The target, a bacterial NUDIX domain-containing protein: MVARLNRLRWRLSRPLTVGVRLILVKGHAVLLIKHSYGRHWYLPGGGVKKGETLEEAARREALEEVGAMLGPLRLFGVYSNFIEHKSDHVVVFACEEFTLTPTRTREIEAVRSFDLDHLPDDLSPGTRRRLQEYLAGGPPAAGNW

The starting antibody Fv, its heavy (HC) and light (LC) chains each numbered sequentially: VH: QVQLQESGPGLVAPSQSLSITCTVSGFSLKNSVINWVRQPPGKGLEWLGMIILDEKTYYNSALKSRLSISKDNSKSQVFLKMNSLHTDDTARYYCARQYRYKLEYWGQGTTLTVSS VL: DIVLTQSPASLSASVGETVTITCRASGNIDKRLAWYQQKQGKSPQLLVYSASNLADGVPSRFSGSGSGTQYSLKINSLQPEDFGSYYCQHVYSWPYTFGGGTKLEIK

This is the structural model for those sequences.
């Protein structure tokens, strides 16, 4: 019901949104999330709020979703995603220094670290593409999600 | 244990095509970045190209028109193909696994000689 | 393409000496520089990555430094097993490139 109302609202307004996602790697492992309503593993992240910088959004989402207090952020890339009546642009940061505290929300079913050599089969396609780019190194990218 | 091993034809005539195979073990090729590097006799290392997880490829600018890198994840094999061989393509050919900013594991290399 | 210029091309030194090899990039590579050692007839072996991080198992007499376009590898108290060839490589942008190499020979 709510999803149908949002799609109708988007059909009329054609929203342009900005989100952040985080590549959180410590040792040889990446920290991923699974939503209670989803079937795939994703990078932590979410939408940027009004009045919030991109880094503020990244630090807020990290703390909220995985309980991570982040050190220095590095811009990884900016990606466009055109889905249904919405244009979504995702800014990806990478961070290799962070500390974890226990956290839970109703939307997050699981938070888990995965060895980069043994990523899960049910990794979302966009997350998989970003992690393969992470492993390959290189400058910040711009492209499609 | 992480291992990479190159195999190739050894000797090829000029103008022919080359195919060298890198066979890997001890890690998942599907989730790995593999580079190709060559070294002519008595000379330095020359980067040839790389292949990443979704088979996206990047090549040496000067050799791009003659190179093709592909892989078969089910066989744990990466393939280097080169067309229109010259005698200057005589070299030892290596594959190496990349993790971010480093090529940490290398094969022992295989020698290609291009000669009439 | 980013060109790496290594110097010197060859170097003679005695056991116990300290040597420095330099690598200059034609553009900023933001410490995305690695150093490799290659002994005669062997595959290259990683010494240093990200300009200054020592690879596992590499003796502490090796050190890397630099930023921007200027990088160096220093070998303190040279040992017999250190003779061979040394290469820098950047992984900043595609295509990757190697420096021309430095041959380190015993005097």
């Amino acid at each position: 019901m709510v999803a149908r109302l949002n799609r109708l609202r988007w059909r009329l307004s054609r929203p342009l949104t900005v989100g952040v996602r985080l590549i959180l790697v410590k040792g040889h492992a990446v920290l991923l999330i699974k939503h209670s309503y989803g079937r795939h593993w994703y990078l932590p992240g979410g939408g940027v709020k009004k009045g919030e910088t991109l880094e503020e959004a990244a630090r807020r989402e990290a703390l909220e979703e995985v309980g991570a207090m982040l050190g220095p952020l590095r811009l990884f890339g900016v990606y466009s995603n055109f889905i249904e009546h919405k244009s979504d642009h995702v800014v990806v940061f990478a961070c290799e220094e962070f500390t974890l505290t226990p956290t839970r929300t109703r939307e997050i079913e699981a938070v888990r670290s995965f060895d980069l050599d043994h990523l899960p089969d049910d990794l979302s396609p966009g997350t998989r593409r970003r992690l393969q780019e992470y492993l390959a190194g290189g400058p910040p990218a711009a492209g499609n999600w | 244990q992480v291992q990479l091993q190159e195999s190739g034809p050894g000797l090829v005539a000029p103008s022919q095509s080359l195919s060298i195979t890198c066979t890997v073990s001890g890690f998942s090729l599907k989730n790995s970045v593999i580079n190709w590097v060559r070294q002519p006799p008595g000379k330095g290392l020359e980067w040839l190209g790389m292949i990443i997880l979704d088979e996206k490829t990047y090549y040496n600018s000067a050799l791009k028109s003659r190179l093709s890198i592909s892989k078969d994840n089910s066989k744990s094999q990466v393939f280097l193909k080169m067309n229109s061989l010259h005698t200057d393509d005589t070299a030892r050919y290596y594959c190496a696994r990349q993790y971010r900013y480093k090529l940490e594991y290398w094969g022992q290399g295989t020698t290609l000689t291009v000669s009439s | 393409d980013i060109v790496l210029t290594q110097s010197p091309a060859s170097l003679s030194a005695s056991v116990g000496e300290t040597v420095t090899i330099t690598c200059r990039a034609s553009g900023n590579i933001d410490k995305r520089l690695a150093w490799y050692q290659q002994k005669q007839g062997k595959s290259p072996q990683l010494l240093v990555y990200s300009a200054s991080n020592l690879a596992d198992g590499v003796p502490s007499r090796f050190s890397g430094s630099g930023s921007g376009t200027q990088y160096s590898l220093k070998i303190n108290s040279l040992q017999p097993e250190d003779f061979g060839s040394y290469y820098c490589q950047h992984v900043y942008s595609w295509p990757y490139t190697f420096g021309g190499g430095t041959k380190l020979e015993i005097k």

All structures and binding changes described here were computed, not observed.

## Candidate 1

Isoleucine went in place of HC Lys30, which had formed a salt bridge with target Asp121. The substitution left predicted binding about unchanged and was not kept. The backbone of HC Ile30 hydrogen-bonded to target Gln132, perhaps offsetting the lost charge pair.

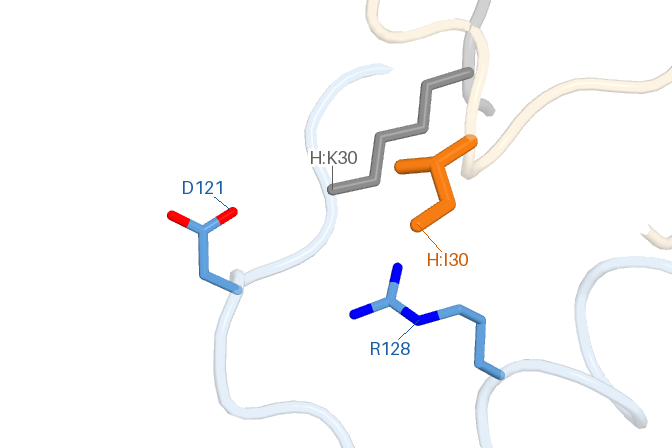
Isoleucine (orange) in place of HC Lys30 (gray), with target Asp121 and Arg128 (blue). Only one of the repeated predictions is pictured each time, with dashes for its possible hydrogen bonds; the description keeps to bonds found in a majority of the models.

## Candidate 2

Tyrosine replaced HC Lys30, serine HC Asp54, and valine HC Arg100. The lysine had paired with target Asp121, and the aspartate had grazed Arg129 and Gln132. The arginine, though near target Arg74, had salt-bridged Glu96, packed against Tyr134, and hydrogen-bonded to Tyr134 and, backbone to backbone, Leu135.

Predicted binding went down sharply. No reliable pose emerged, leaving the cause unresolved.

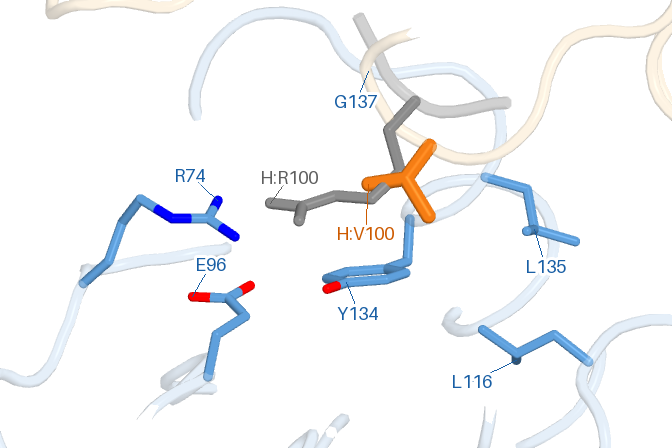
Valine in place of HC Arg100, with target Arg74, Glu96, Tyr134 and Leu135.

## Candidate 3

The binder received tryptophan in place of both HC Asn31 and HC Arg100, and phenylalanine in place of LC Tyr92. The asparagine had rested against target Leu119, the arginine had held Glu96 and Tyr134, and the tyrosine had brushed Gly138 and Pro139.

What followed was a large predicted impairment, with no dependable pose. The bulky indoles may have fitted poorly.

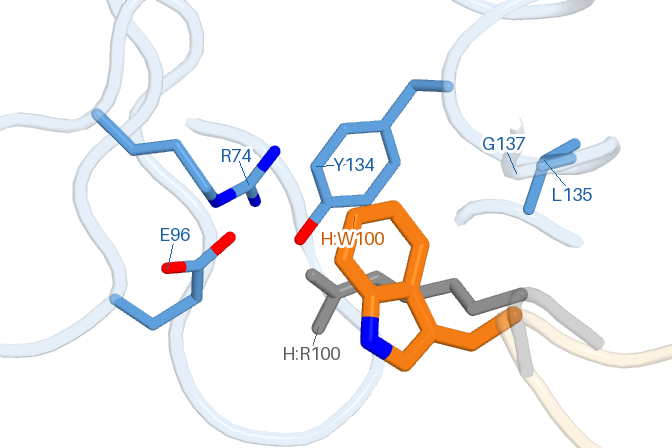
Tryptophan in place of HC Arg100, overlaid on the earlier pose, with target Glu96 and Tyr134.

## Candidate 4

Aspartate replaced HC Ser28, asparagine HC Arg100, and arginine LC Ser93. The serines had only skimmed target Asp117 and Pro139, respectively.

The computed call was that binding was far down, and the binder's placement was uncertain. Losing HC Arg100, common to candidates 2 through 4, was a plausible cause, though none isolated it.

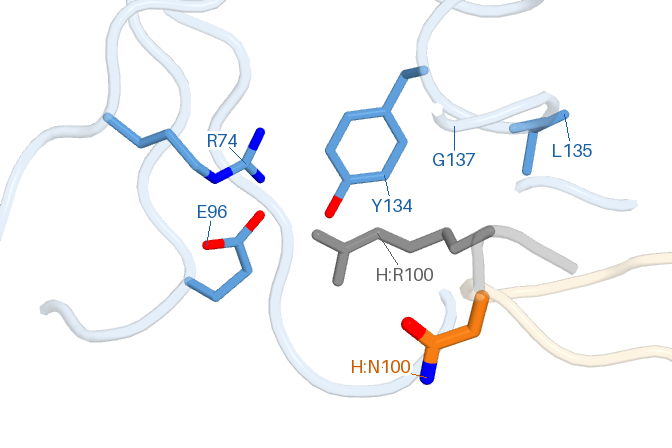
Asparagine in place of HC Arg100, overlaid on the earlier pose, with target Glu96 and Tyr134.

## Candidate 5

Lysine went in place of HC Thr57, which had no stable contact with the target. Carrying it, the binder was predicted to attach much more firmly, and this became the working design.

The lysine made no lasting contact either. However, HC Ser32 and HC Ile52 gained backbone hydrogen bonds to target Gln132, and the isoleucine packed against Glu133. The benefit was probably indirect, perhaps through a repositioned CDR-H2 loop.

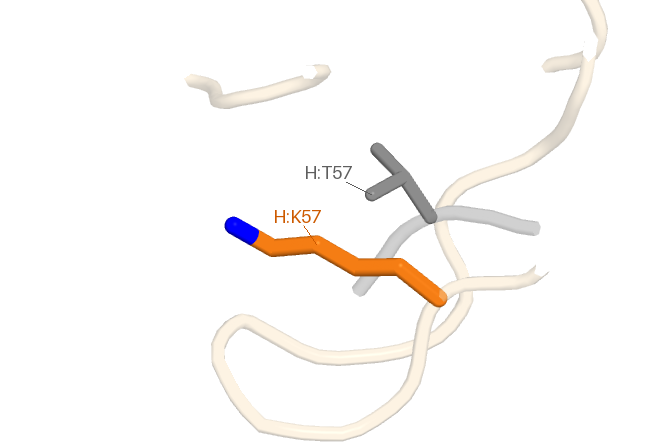
Lysine in place of HC Thr57, with no target residue close enough to show.

## Candidate 6

Tryptophan replaced both HC Met50 and HC Leu53, and leucine replaced LC Trp94. On the target, the methionine had grazed Ala136, the old leucine had lain against Arg129 and Gln132, and the old tryptophan had covered Gly138 and Pro139.

The substitutions weakened predicted binding. HC Trp53 hydrogen-bonded to target Gln132 and also packed against Glu133 and Ala136, but neither other new residue held a contact, and CDR-H1 contacts rearranged. Uncovering target Gly138 and Pro139 may have contributed.

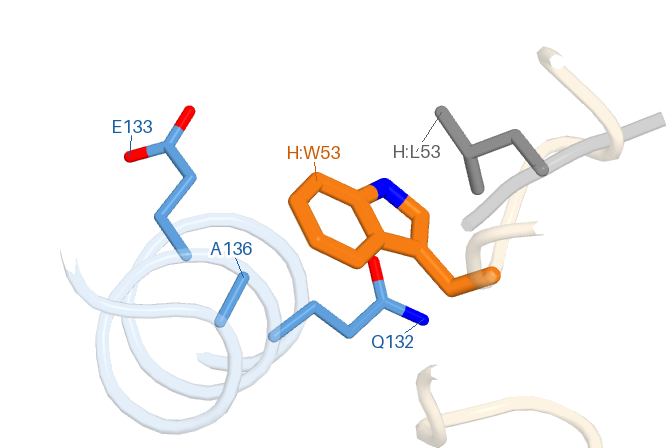
Tryptophan in place of HC Leu53, the old binder overlaid on the new pose, with target Gln132, Glu133 and Ala136.

## Candidate 7

Tyrosine replaced HC Ser32, proline HC Gln98, and leucine HC Tyr99. The serine's backbone had bonded to target Gln132 and the glutamine to the Ala136 backbone, while the old tyrosine had packed against His28, Leu116 and Leu135.

Modelled binding went down. HC Tyr32 hydrogen-bonded along the target backbone from Leu116 to Leu119, but HC Pro98 lacked the bond to Ala136, HC Leu99 missed His28, and HC Ile52 lost contacts. The new bonds apparently could not repay those losses.

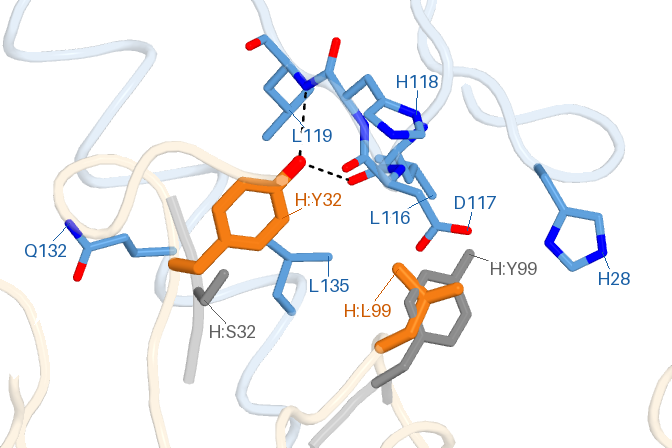
Tyrosine in place of HC Ser32 and leucine in place of HC Tyr99, with target His28, Leu116 to Leu119, and Leu135.

## Candidate 8

The binder received phenylalanine in place of HC Gly26 and threonine in place of both HC Lys30 and HC Ile52. The glycine had brushed target His118, the lysine had contacted Arg128 and Gln132, and the isoleucine had lain across Gln132, Glu133 and Ala136.

Severe predicted impairment followed, without a trustworthy pose to explain it. Losing glycine's flexibility or isoleucine's nonpolar bulk could have mattered.

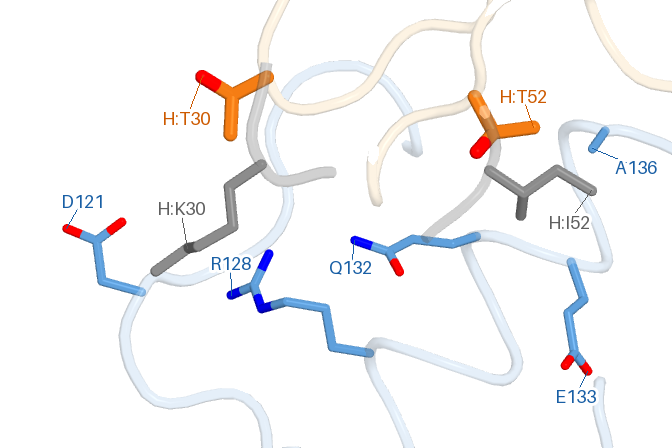
Threonine in place of HC Ile52 and HC Lys30, with target Arg128, Gln132, Glu133 and Ala136.

## Candidate 9

Proline replaced HC Ser28, and asparagine replaced both HC Leu53 and HC Gln98. The serine had lacked a steady partner, the leucine had leaned on target Arg129 and Gln132, and the glutamine had bonded to the Ala136 backbone.

The prediction was that binding was up, making this the working design. HC Asn53 hydrogen-bonded to target Gln132, HC Asn98 bonded to the backbones of Leu135 and Ala136, and HC Pro28 grazed Asp117. The short amides may have suited these polar groups, although HC Ser32 and HC Ile52 lost their bonds to Gln132.

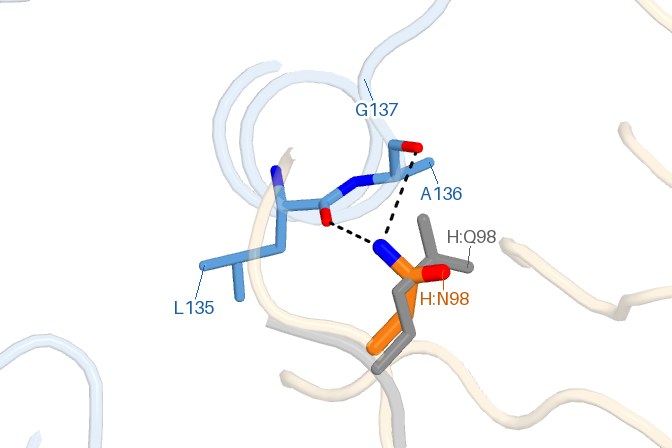
Asparagine in place of HC Gln98, with target Leu135, Ala136 and Gly137.

## Candidate 10

Threonine replaced HC Asn31, tyrosine HC Val33, and asparagine HC Tyr99. The old asparagine had contacted target Leu119 and Arg128, the valine Leu135 and Ala136, and the old tyrosine His28, Leu116 and Leu135.

Carrying these, the binder was expected to attach far less firmly. No pose was convincing, but crowding one side of target Leu135 while uncovering another was a possible reason.

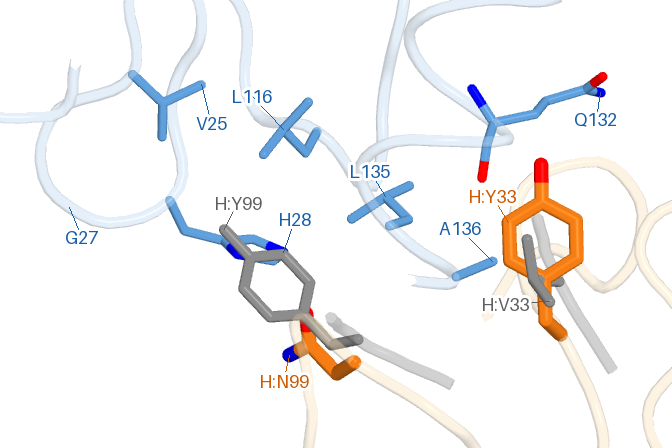
Tyrosine in place of HC Val33 and asparagine in place of HC Tyr99, with target His28, Leu116, Leu135 and Ala136.

## Candidate 11

Isoleucine replaced HC Lys30, aspartate HC Asn31, and phenylalanine LC Val91. The lysine had sat near the like-charged target Arg128, the asparagine had hydrogen-bonded to that arginine, and the valine had skimmed Gly138.

The substitutions strengthened predicted binding and entered the working design. HC Ile30 packed against target Arg128 and HC Asp31 formed a salt bridge with it, while LC Phe91 still only skimmed Gly138. HC Asn98 lost its hydrogen bonds to the target backbone. Exchanging repulsion for attraction probably helped, although the isoleucine alone had made little difference in the starting design.

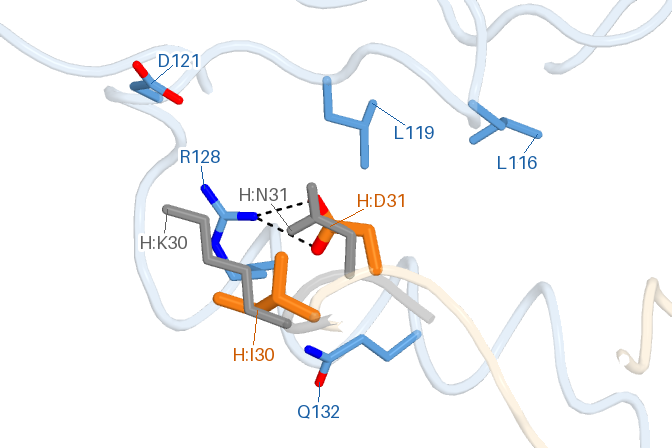
Aspartate in place of HC Asn31 and isoleucine in place of HC Lys30, with target Leu119, Arg128 and Gln132.

## Candidate 12

Leucine went in place of LC Phe91, which had lightly touched target Gly138. Computed binding roughly stayed put, and phenylalanine was retained. Leucine made the same marginal contact, suggesting that the aromatic ring was not needed.

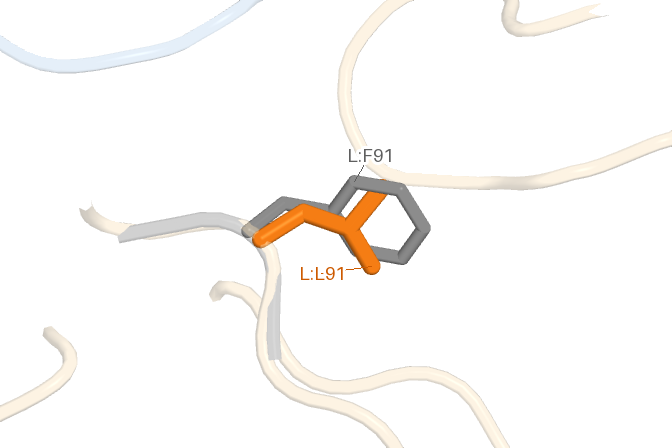
Leucine in place of LC Phe91, with no target residue close enough to show.

## Candidate 13

The binder was changed only by tryptophan in place of HC Arg100, which in the working design had packed against target Tyr134 and bonded to the backbones of Tyr134 and Leu135.

What followed was a large predicted impairment. The tryptophan kept the backbone bond to target Leu135 and rested against Glu96, but lost both Tyr134 contacts. A rigid indole apparently could not reproduce arginine's flexible reach and hydrogen bonding, even though it removed a like charge near target Arg74.

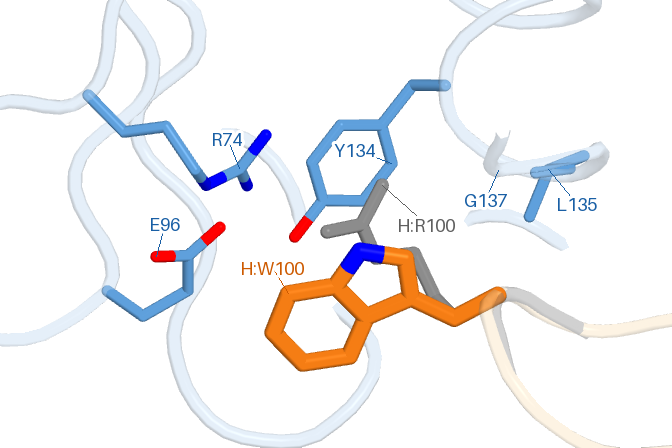
Tryptophan in place of HC Arg100, with target Arg74, Glu96, Tyr134 and Leu135.

## Candidate 14

Threonine replaced LC Arg32, and phenylalanine replaced both LC Tyr92 and LC Tyr96. The arginine had sat near target Arg74, LC Tyr92 had brushed Gly138 and Pro139, and LC Tyr96 had hydrogen-bonded to the backbones of Ala136 and Gly138.

The computed call was that binding was down. LC Thr32 held no contact, LC Phe92 kept its light touch, and LC Phe96 packed without hydrogen bonding. Losing that hydroxyl may have outweighed both the relieved repulsion and a new backbone bond between LC Phe91 and target Gly138.

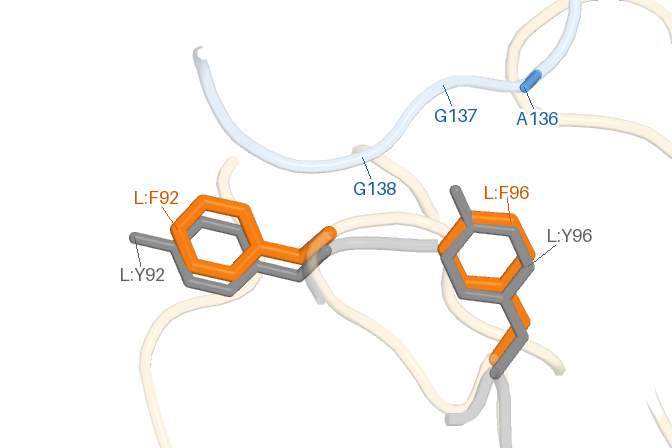
Phenylalanine in place of LC Tyr96 and LC Tyr92, with target Ala136, Gly137 and Gly138.

## Candidate 15

Glutamine replaced both HC Ile30 and LC Arg32, and serine replaced HC Arg100. The isoleucine had packed against target Arg128, both arginines had lain near Arg74, and HC Arg100 had held Tyr134.

With these substitutions, the binder was predicted to attach less firmly. HC Gln30 and HC Ser100 kept only their backbone bonds, to target Gln132 and Leu135, and LC Gln32 had no steady partner. Lost side-chain contacts with target Arg128 and Tyr134 were the likely cost.

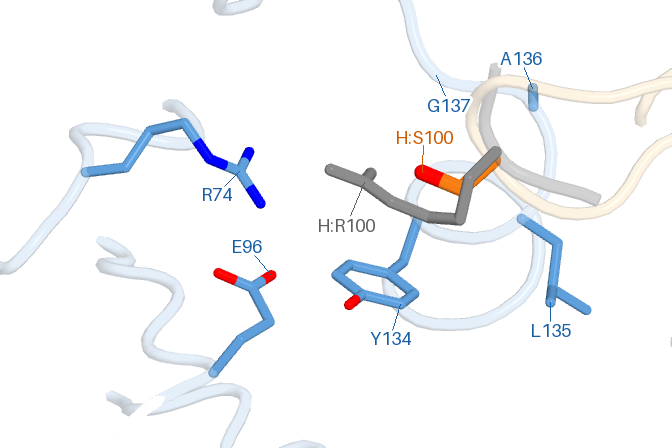
Serine in place of HC Arg100, with target Arg74, Glu96, Tyr134 and Leu135.

## The resulting design

Candidate 11 was the best overall, with predicted binding far stronger than at the start. It carried HC Pro28, Ile30, Asp31, Asn53, Lys57 and Asn98, plus LC Phe91.

Its sequence: VH: QVQLQESGPGLVAPSQSLSITCTVSGFPLIDSVINWVRQPPGKGLEWLGMIINDEKKYYNSALKSRLSISKDNSKSQVFLKMNSLHTDDTARYYCARNYRYKLEYWGQGTTLTVSS VL: DIVLTQSPASLSASVGETVTITCRASGNIDKRLAWYQQKQGKSPQLLVYSASNLADGVPSRFSGSGSGTQYSLKINSLQPEDFGSYYCQHFYSWPYTFGGGTKLEIK

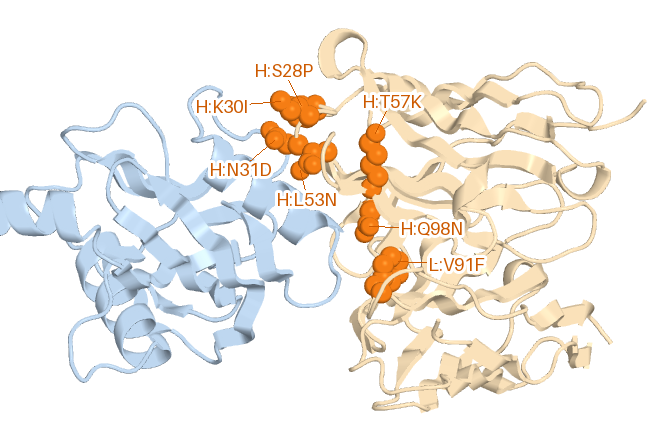
The final complex, with the target pale blue, the binder pale orange and the substituted side chains as orange spheres.

The predictions favored a binder that gripped the target from Arg128 to Pro139. Arginine at HC 100, against target Tyr134, and lysine at HC 57, apparently acting indirectly, had the clearest support, each from a single substitution.

Grouped substitutions suggested the rest: a nonpolar HC 30 and an acidic HC 31 beside target Arg128, and short amides at HC 53 and HC 98, by Gln132 and Ala136. They also favored keeping the compact nonpolar HC Val33 and Ile52 against the target helix, the aromatic HC Tyr99 and LC Trp94 for packing, and the hydroxyl of LC Tyr96 for the target backbone. LC 91 accepted leucine or phenylalanine.

The predictions disfavored replacing HC Arg100, combinations that put large aromatics at HC 31 to 33, 50 or 53, and giving up established contacts while removing positive charge near target Arg74.